# Replacements in a nanobody against a Holdemania flavodoxin-like protein

The binder, a nanobody, covers a surface of helices and adjoining loops on a flavodoxin-like domain-containing protein from Holdemania, where charged side chains lie beside aromatic ones. All structures and binding effects described here are predicted, not measured.

Target sequence, possibly one domain of the protein: MKISIVYQSLTGNTRQLAEAVQAVLPSEMLFYIGTPDAEALKADLIFVGSWTDKGLFSQPMLDFLAQCHNKSLALFATCGFGQAEEYYQAILQRTAAKIPADNLILASFACQGRMHESVKQRYQTMQAKEPDNPRWTSLLENYDSALSHPDNTDLQRCQQFARDVLTKIK

Starting nanobody: EVKLVESGGGLVQPGGSLRLSCAASGSDFLFMVMGWYRQTPGKQRDLVADILLSLRANYGDSVKGRFTISRDNTKNTVYLQMNSLKPEDTAVYYCYGMGDDLDDYWGQGTQVTVSS

Here is the predicted structure of the unmutated complex.
């Protein structure tokens, strides 16, 4: 059994999840860990992880998933919005719908992740333009809550997700 | 292209209720801030309510406690339940959406009239 972990990370959030997955895999099964690459397609099971963009995995990850055929896949993601299970499931389902149908998606996982400081700056700029609009305060509160994510609980849940996937491939 | 289509406006007596609906098409509805603004002649559009993905709803001070915004992500629809209506709630109500780029999208508006 050969396993690949393929991920893309902008701020390190998705890398943390990828490393959490790696930590629970038998080292002899790990064939590839890194960014999208055709070499990763030689594996039987591929963990595919991405930050999210407009409700989907990143375009480089969508391009990689389009090349997957007859694979077992496990999807993981980070998103800037917290306590958003319905939203996380929508991202994972929309991403899954873009994957060639001959693949088997064994499980999926998502959690909150830290957002880049430029997001805070944009919200603050808009708040200055609309100081009476409570929307910007709500978005800034979410930004602040995201700063500590992925946290230890998120990483432990990600590891359990990976262990659960391993029980399905025997 | 995002399109927003409102319905549910009309004439109502003070103390009455109305429910506005806004159907979004051709959009990534789940990833948009959705909401309602209202406008009376000669004034700027004022925020009535919005709802940010899975975050809590926000309300303008004059409608807090009387109006409730909700969204149905399976129908790409946002609702505004308006209770305890007052003559000062008379306005054109506009459905509003904001995408990730902070671009604004507007419906055509629906008239709500509360007769005294």
């Amino acid at each position: 059994m050969k396993i690949s972990i393929v991920y893309q990370s902008l701020t390190g959030n998705t890398r943390q999840l990828a490393e959490a997955v790696q930590a629970v895999l038998p080292s002899e099964m790990l064939f590839y860990i890194g960014t999208p690459d055709a070499e990763a397609l030689k594996a039987d099971l591929i963990f595919v992880g991405s930050w999210t963009d407009k409700g989907l995995f990143s375009q480089p990850m969508l391009d990689f998933l389009a090349q997957c055929h007859n694979k077992s896949l496990a999807l993981f993601a980070t998103c800037g919005f917290g306590q958003a299970e319905e939203y996380y499931q929508a991202i994972l389902q929309r991403t899954a719908a873009k994957i060639p149908a001959d693949n088997l998606i064994l499980a999926s996982f998502a959690c909150q992740g830290r957002m880049h400081e430029s997001v805070k700056q944009r919200y603050q700029t808009m708040q200055a333009k609309e100081p009476d609009n409570p929307r910007w305060t709500s978005l800034l509160e979410n930004y602040d809550s995201a700063l500590s994510h992925p946290d230890n609980t998120d990483l432990q849940r990600c590891q359990q997700f990976a262990r659960d996937v391993l029980t399905k491939i025997k | 292209e995002v399109k927003l289509v409102e319905s549910g406006g009309g004439l109502v007596q003070p103390g009455g209720s109305l429910r506005l609906s806004c159907a979004a098409s051709g959009s990534d509805f789940l990833f948009m801030v959705m909401g309602w603004y209202r406008q009376t002649p000669g004034k700027q559009r004022d925020l009535v309510a919005d709802i940010l993905l899975s975050l809590r709803a926000n309300y303008g001070d004059s409608v807090k406690g009387r109006f409730t915004i909700s969204r149905d992500n399976t129908k790409n629809t946002v609702y505004l339940q308006m209770n305890s209506l007052k003559p000062e709630d008379t306005a054109v109500y506009y459905c509003y959406g904001m995408g990730d780029d902070l671009d604004d999208y507007w419906g055509q508006g629906t008239q709500v009239t509360v007769s005294s």

Numbering is sequential along each chain, without antibody conventions. Replacements are always in the binder, and each variant is compared with the parent sequence, the best design up to that point.

## Val33→Pro/Leu53→Phe/Ser54→Val/Asn58→Asp

In CDR1, Val33 rests against target Arg135. In CDR2, Leu53 contacts target Phe81 and Tyr87, Ser54 has no steady partner, and Asn58 meets Pro134 and hydrogen-bonds to Ser138. The combination is computed to be unfavorable. No reliable binding pose emerges, and the replacements cannot be judged separately.

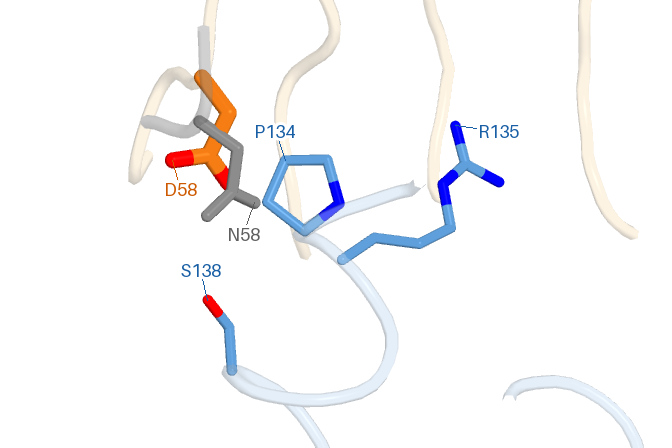
Asn58→Asp near target Pro134, Arg135 and Ser138, with the old side chain gray, the new one orange and target residues blue. Dashes in these pictures mark polar contacts in a single prediction; the text follows the consensus of the predictions, so the two can differ.

## Asp50→Leu

Asp50 of CDR2 forms a salt bridge with target Arg135. With leucine, the modelled interface deteriorates. The binder's placement becomes uncertain, probably because a hydrocarbon side chain cannot balance the arginine's charge.

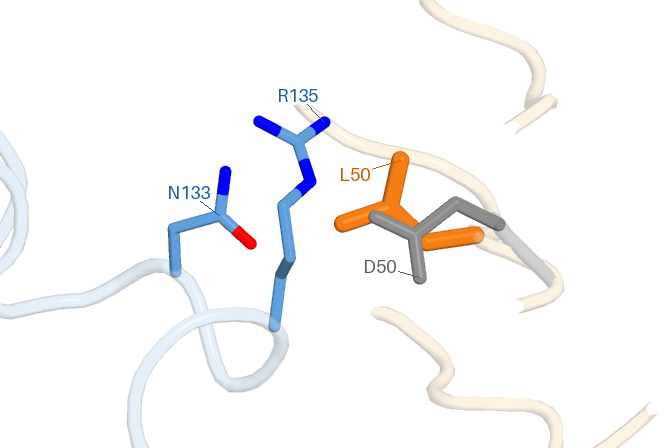
Asp50→Leu near target Asn133 and Arg135, with the variant laid onto the parent's pose.

## Asp104→Glu

Asp104 in CDR3 has no consistent target contact. Lengthening it by a methylene is computed to be favorable, and this variant becomes the parent sequence. Glu104 also lacks a steady partner, but binder Asp101 gains a salt bridge to target Lys54, while binder Arg56 loses its bridge to Glu141. The benefit may be indirect, through the positioning of CDR3.

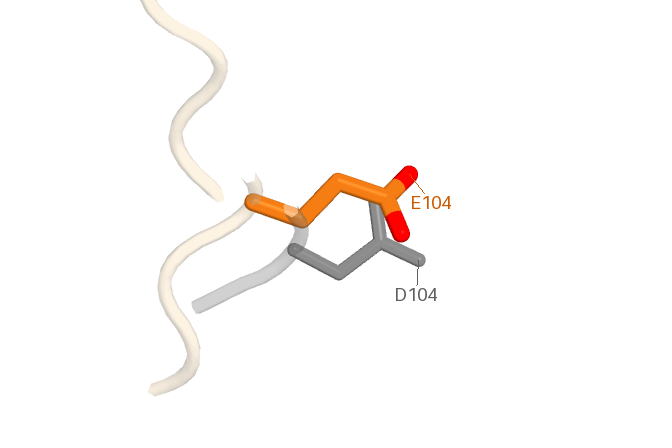
Asp104→Glu, with no target residue close enough to draw.

## Asp100→Leu

Asp100 in CDR3 hydrogen-bonds to the backbone of target Lys54. Leucine leaves the modelled interface about as good, so the parent is kept. Leu100 reaches target Phe81, and the Arg56 bridge to Glu141 returns as the Asp101 bridge to Lys54 disappears. These gains and losses may cancel.

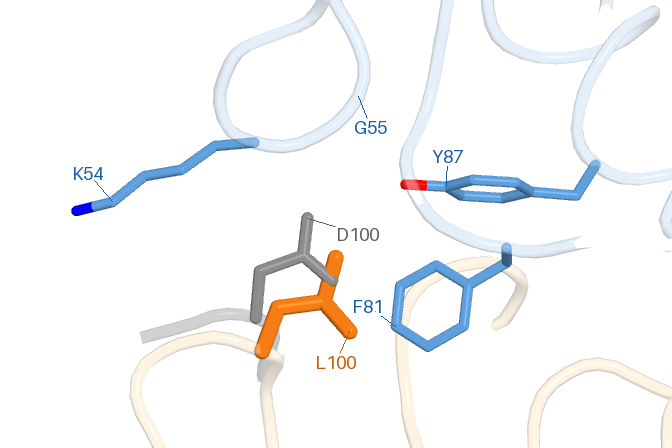
Asp100→Leu among target Lys54, Gly55, Phe81 and Tyr87.

## Ser54→Asn/Asn58→Trp/Met98→Arg/Leu102→Tyr

Ser54 is unengaged, and Asn58 contacts target Pro134 and Ser138. In CDR3, Met98 and Leu102 both lie against target Trp136, with Leu102 also touching Arg122. The modelled interface deteriorates sharply, and no dependable pose remains. Added bulk and a positive charge near target arginines are plausible causes, though neither is isolated.

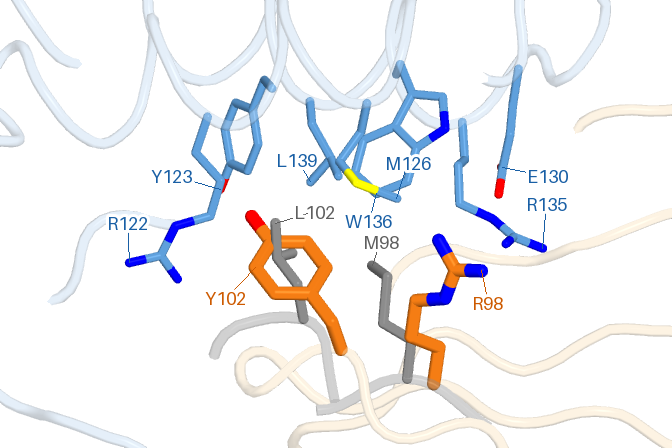
Leu102→Tyr/Met98→Arg near target Arg122, Arg135 and Trp136.

## Asp50→Leu/Ser54→Gly/Asp100→Leu/Asp101→Glu

Asp50 pairs with target Arg135, Ser54 has no steady contact, and Asp100 and Asp101 engage target Lys54. The set is computed to be unfavorable. Leu50 still touches Arg135, Gly54 grazes Gly82 and Gln83, Leu100 meets Phe81, and the Glu101 backbone hydrogen-bonds to Arg122. Binder Glu104 now bridges to Arg135, but framework Tyr37 loses its hydrogen bond there. The new pairing apparently does not make up for the polar contacts removed.

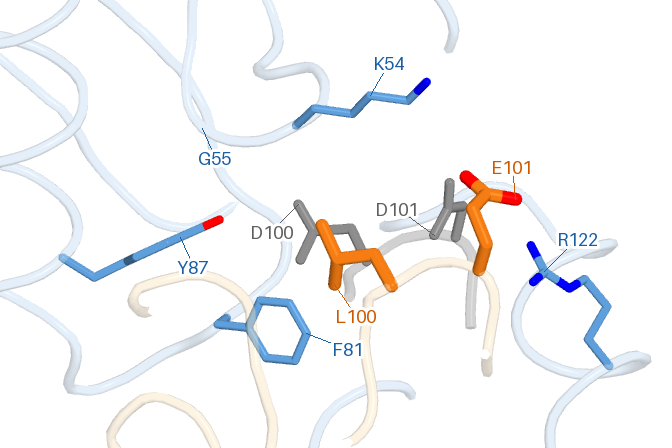
Asp100→Leu/Asp101→Glu near target Lys54, Phe81 and Arg122.

## Asp100→Gly

This replacement removes the side chain that hydrogen-bonds to the target's Lys54 backbone. The computed effect is neutral, and the parent stays. Gly100 has no steady contact, which suggests, as leucine did, that this hydrogen bond is dispensable.

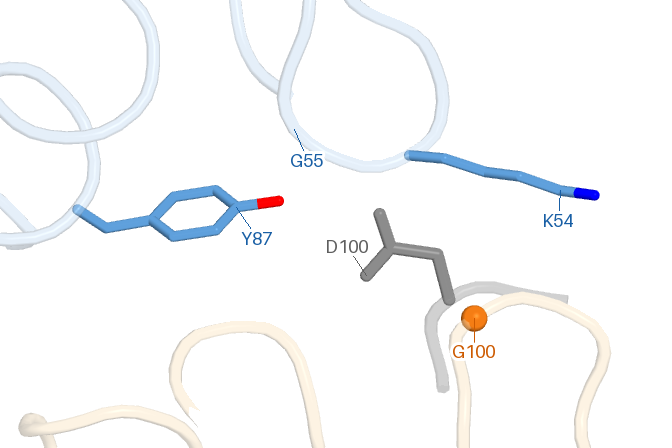
Asp100→Gly near target Lys54, Gly55 and Tyr87.

## Asp50→Tyr

Tyrosine replaces the carboxylate that sits against target Arg135 and pairs with its charge. The change is computed to be strongly unfavorable. No pose is well defined. An aromatic ring can stack on arginine, but here it likely crowds the site while giving up the salt bridge.

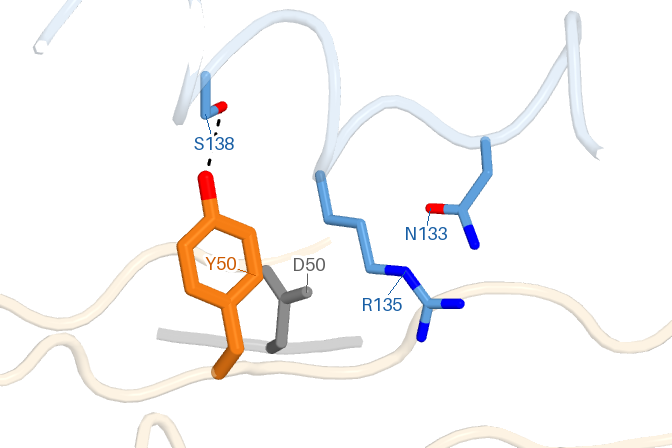
Asp50→Tyr beside target Asn133, Arg135 and Ser138.

## Leu102→Pro

Leu102 contacts target Arg122 and Trp136. Proline here is computed to be unfavorable. It keeps Arg122 but no longer reaches Trp136, and the Asp101 bridge to target Lys54 is lost. The compact ring probably covers less of the tryptophan and may also bend CDR3.

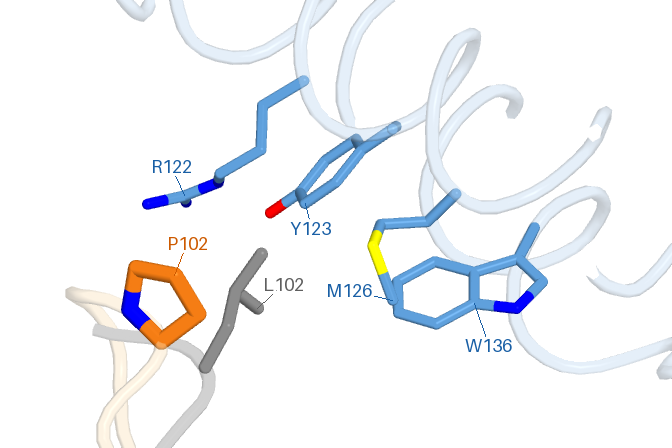
Leu102→Pro among target Arg122, Tyr123, Met126 and Trp136.

## Val33→Met

Val33 only brushes target Arg135 in this parent. The modelled interface deteriorates with methionine. Met33 reaches target Leu139 and binder Arg56 regains its bridge to Glu141, so the contacts do not explain the decline.

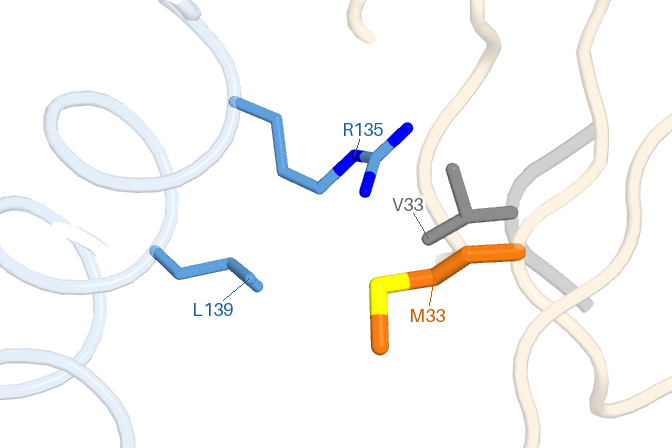
Val33→Met near target Arg135 and Leu139.

## Met98→Tyr

Met98 lies against target Trp136. On replacement by tyrosine, the modelled interface deteriorates severely. The binder has no convincing pose, suggesting that flexible methionine fits a space that a broad, rigid ring cannot.

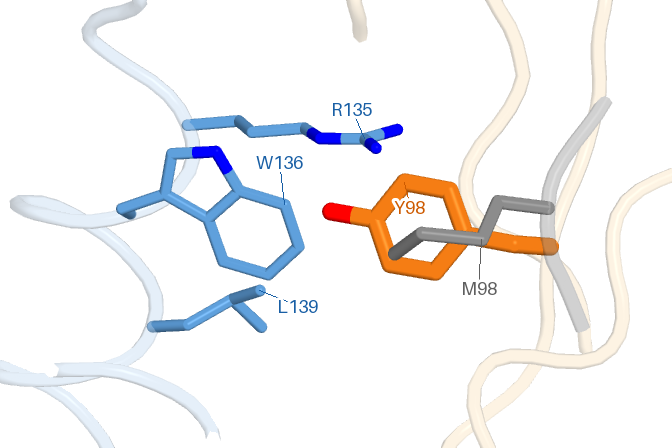
Met98→Tyr beside target Arg135, Trp136 and Leu139.

## Leu30→Val/Asp50→Glu/Tyr96→Pro/Leu102→Gly

Leu30 in CDR1 touches target Ala90, Asp50 and CDR3 Tyr96 both hold Arg135, and Leu102 contacts Arg122 and Trp136. Together these replacements are computed to be highly unfavorable. The complex cannot be placed with confidence. Several contact points change at once, so whether glutamate alone could serve at position 50 remains open.

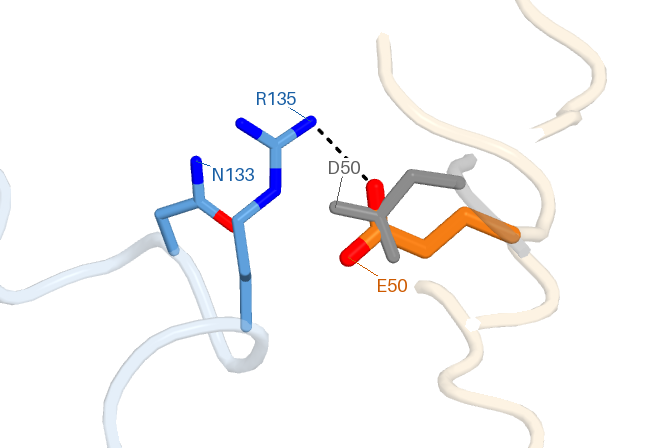
Asp50→Glu near target Asn133 and Arg135.

## Asp50→Asn

Asparagine keeps the approximate shape of Asp50, the partner of target Arg135, but is uncharged. The modelled interface deteriorates greatly, leaving no reliable pose. Alongside leucine and tyrosine, this implies that the position needs negative charge, and that size and polarity are not enough.

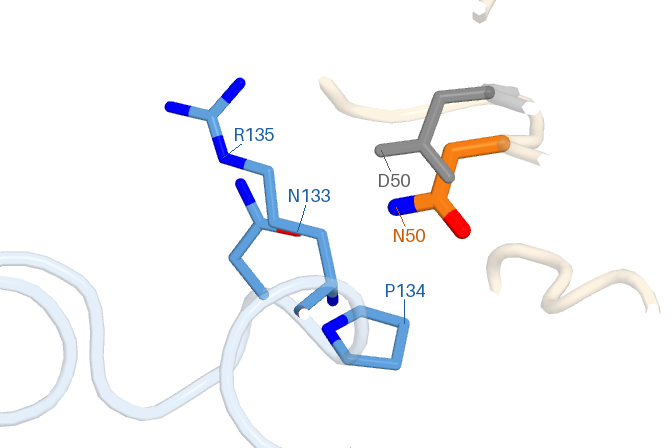
Asp50→Asn near target Asn133, Pro134 and Arg135.

## Tyr96→Gln

Tyr96 rests on target Arg135 and hydrogen-bonds to it. Glutamine makes little computed difference and is not carried forward. Gln96 preserves the hydrogen bond, which may matter more than the ring. Binder Arg56 regains target Glu141, while Tyr37 loses its bond to Arg135 and Asp101 its bridge to Lys54.

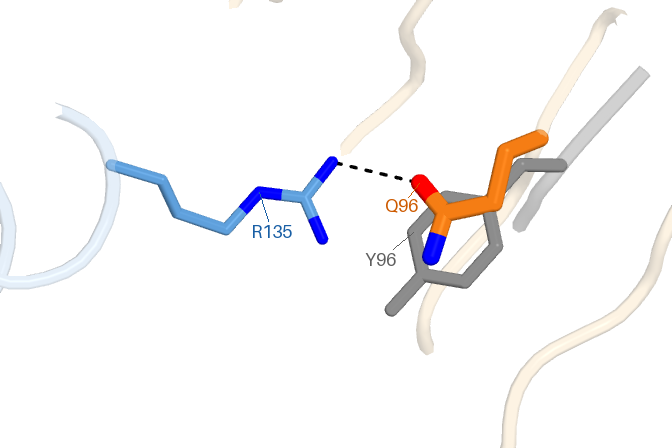
Tyr96→Gln beside target Arg135.

## Leu53→Pro

Leu53 in CDR2 sits against target Phe81 and Tyr87. With proline, the modelled interface improves greatly, giving a new parent sequence. Pro53 keeps both aromatic partners while CDR1 rearranges: Leu30 gains target Tyr87 and Ile91, the Ser27 backbone hydrogen-bonds to Arg94, and Phe31 leaves Gly55, Tyr87 and Arg94. Proline stacks well on aromatic faces, and it may also stiffen CDR2 and make room for Leu30.

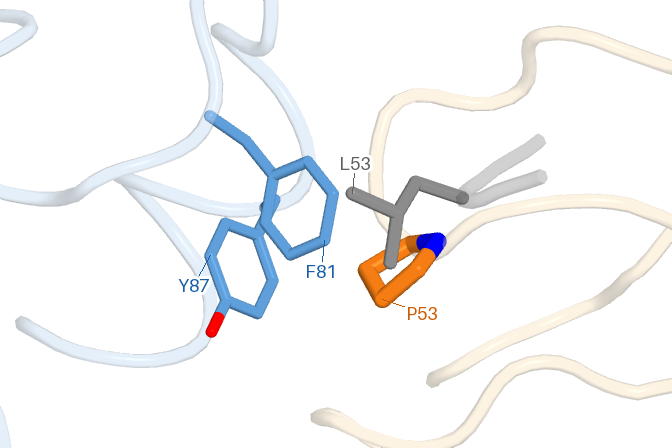
Leu53→Pro against target Phe81 and Tyr87.

## Phe29→Pro

Phe29 in CDR1 has no steady target partner. The modelled interface is essentially no better or worse with proline, and the parent is retained. Pro29 skims target Lys54 and Arg94, binder Met32 gains Phe81 and Leu139, and the backbone bond to Arg94 passes from Ser27 to Asp28. Leu30 loses target Ile91 and Phe31 loses Lys54, so the loop seems merely to trade contacts.

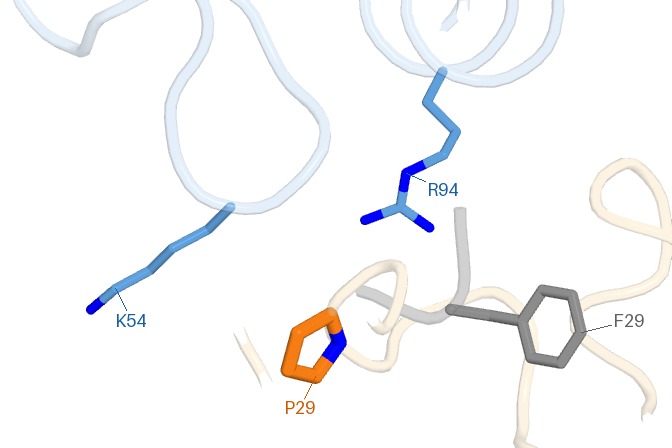
Phe29→Pro near target Lys54 and Arg94, with the old binder laid onto the new pose.

## Ser27→Ile/Leu52→Phe/Arg56→Phe/Asp100→Thr

The Ser27 backbone bonds to target Arg94, and Leu52 contacts Phe81 and Leu139. Arg56 hydrogen-bonds to target Ser138 and pairs with Glu141, while Asp100 now pairs with Lys54. This variant is computed to be markedly unfavorable. Ile27 is unengaged, Phe52 meets Arg135, Ser138 and Leu139, Phe56 retains only packing with Ser138, and Thr100 grazes Lys54 and Arg122. Binder Phe31 returns to target Gly55 and Tyr87, Asp28 pairs with Arg94, and Leu30 loses Tyr87, Ile91 and Arg94. The lost charge pairs and the reversal in CDR1 may both contribute.

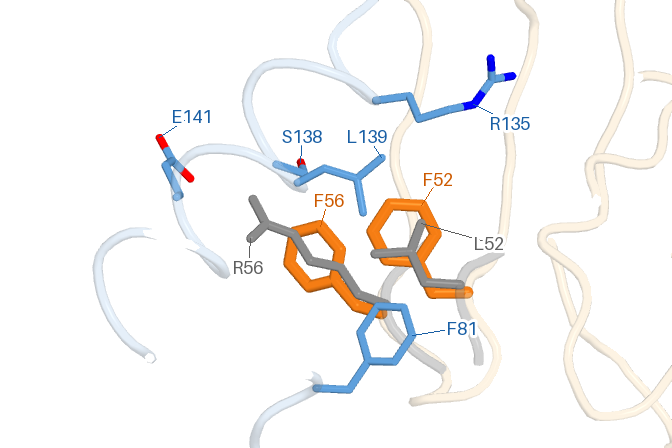
Leu52→Phe/Arg56→Phe near target Phe81, Arg135, Ser138, Leu139 and Glu141.

## Asp28→Tyr/Phe29→Pro/Leu55→Gly/Gly99→Asp

Asp28 and Phe29 in CDR1 and Gly99 in CDR3 lack steady contacts, and Leu55 in CDR2 only brushes target Glu86. The modelled interface improves, and all four replacements are carried forward. The Tyr28 backbone takes over the bond to target Arg94, Pro29 rests on Lys54, Gly55 is unengaged, and Asp99 forms a salt bridge with Lys54. Binder Leu30 gains a backbone-to-backbone hydrogen bond with Lys54, and the Met32 gains and the Leu30 and Phe31 losses seen with Pro29 alone recur. Closer engagement of Lys54 is a plausible cause, but no single replacement can be credited, and Pro29 alone was neutral.

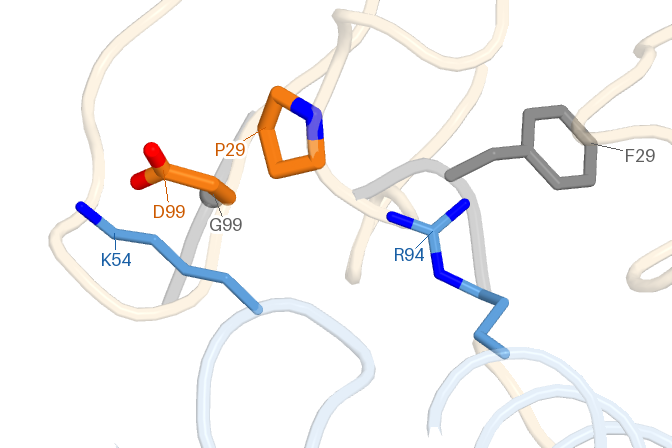
Phe29→Pro/Gly99→Asp near target Lys54 and Arg94, with the old binder laid onto the new pose.

## The resulting design

The best design overall carries Asp28→Tyr/Phe29→Pro/Leu53→Pro/Leu55→Gly/Gly99→Asp/Asp104→Glu. It is computed to be far more favorable than the start, and its interface is predicted with confidence.

Final nanobody: EVKLVESGGGLVQPGGSLRLSCAASGSYPLFMVMGWYRQTPGKQRDLVADILPSGRANYGDSVKGRFTISRDNTKNTVYLQMNSLKPEDTAVYYCYGMDDDLDEYWGQGTQVTVSS

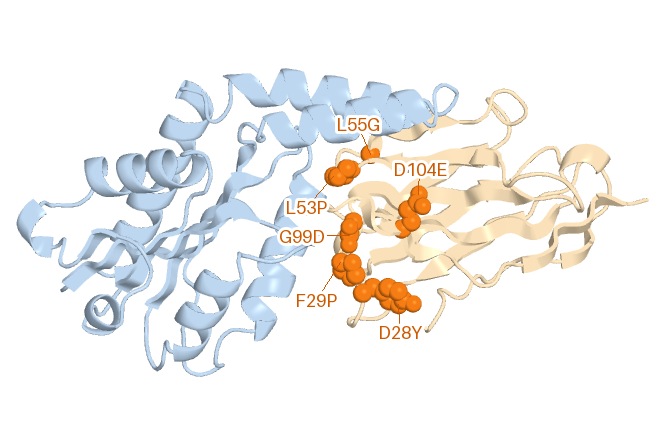
The final complex, with the target pale blue, the binder pale orange and side chains that differ from the start as orange spheres.

## What the predictions favor

At target Arg135, the predictions favor aspartate at binder position 50, supported by hydrogen bonds from Tyr37 and from tyrosine or glutamine at 96. Target Trp136 is best served by flexible nonpolar side chains, Met98 and Leu102. Against target Phe81 and Tyr87, proline at 53 gives the largest computed gain, with Leu30 packing alongside.

Target Lys54 appears to suit acidic CDR3 residues at 99 and 101, whereas position 100 tolerated leucine or glycine in an earlier parent. Glutamate is preferred to aspartate at 104, probably indirectly. Binder Leu52, Arg56 and Asn58 cover the target helix bearing Ser138, although none was tested alone.

The predictions argue against neutralizing position 50, placing tyrosine at 98, shortening Leu102 to proline or enlarging Val33 to methionine. Further acidic residues call for caution, since binder Asp72, Asp100, Asp101 and Glu104 already lie near negative charges on the target.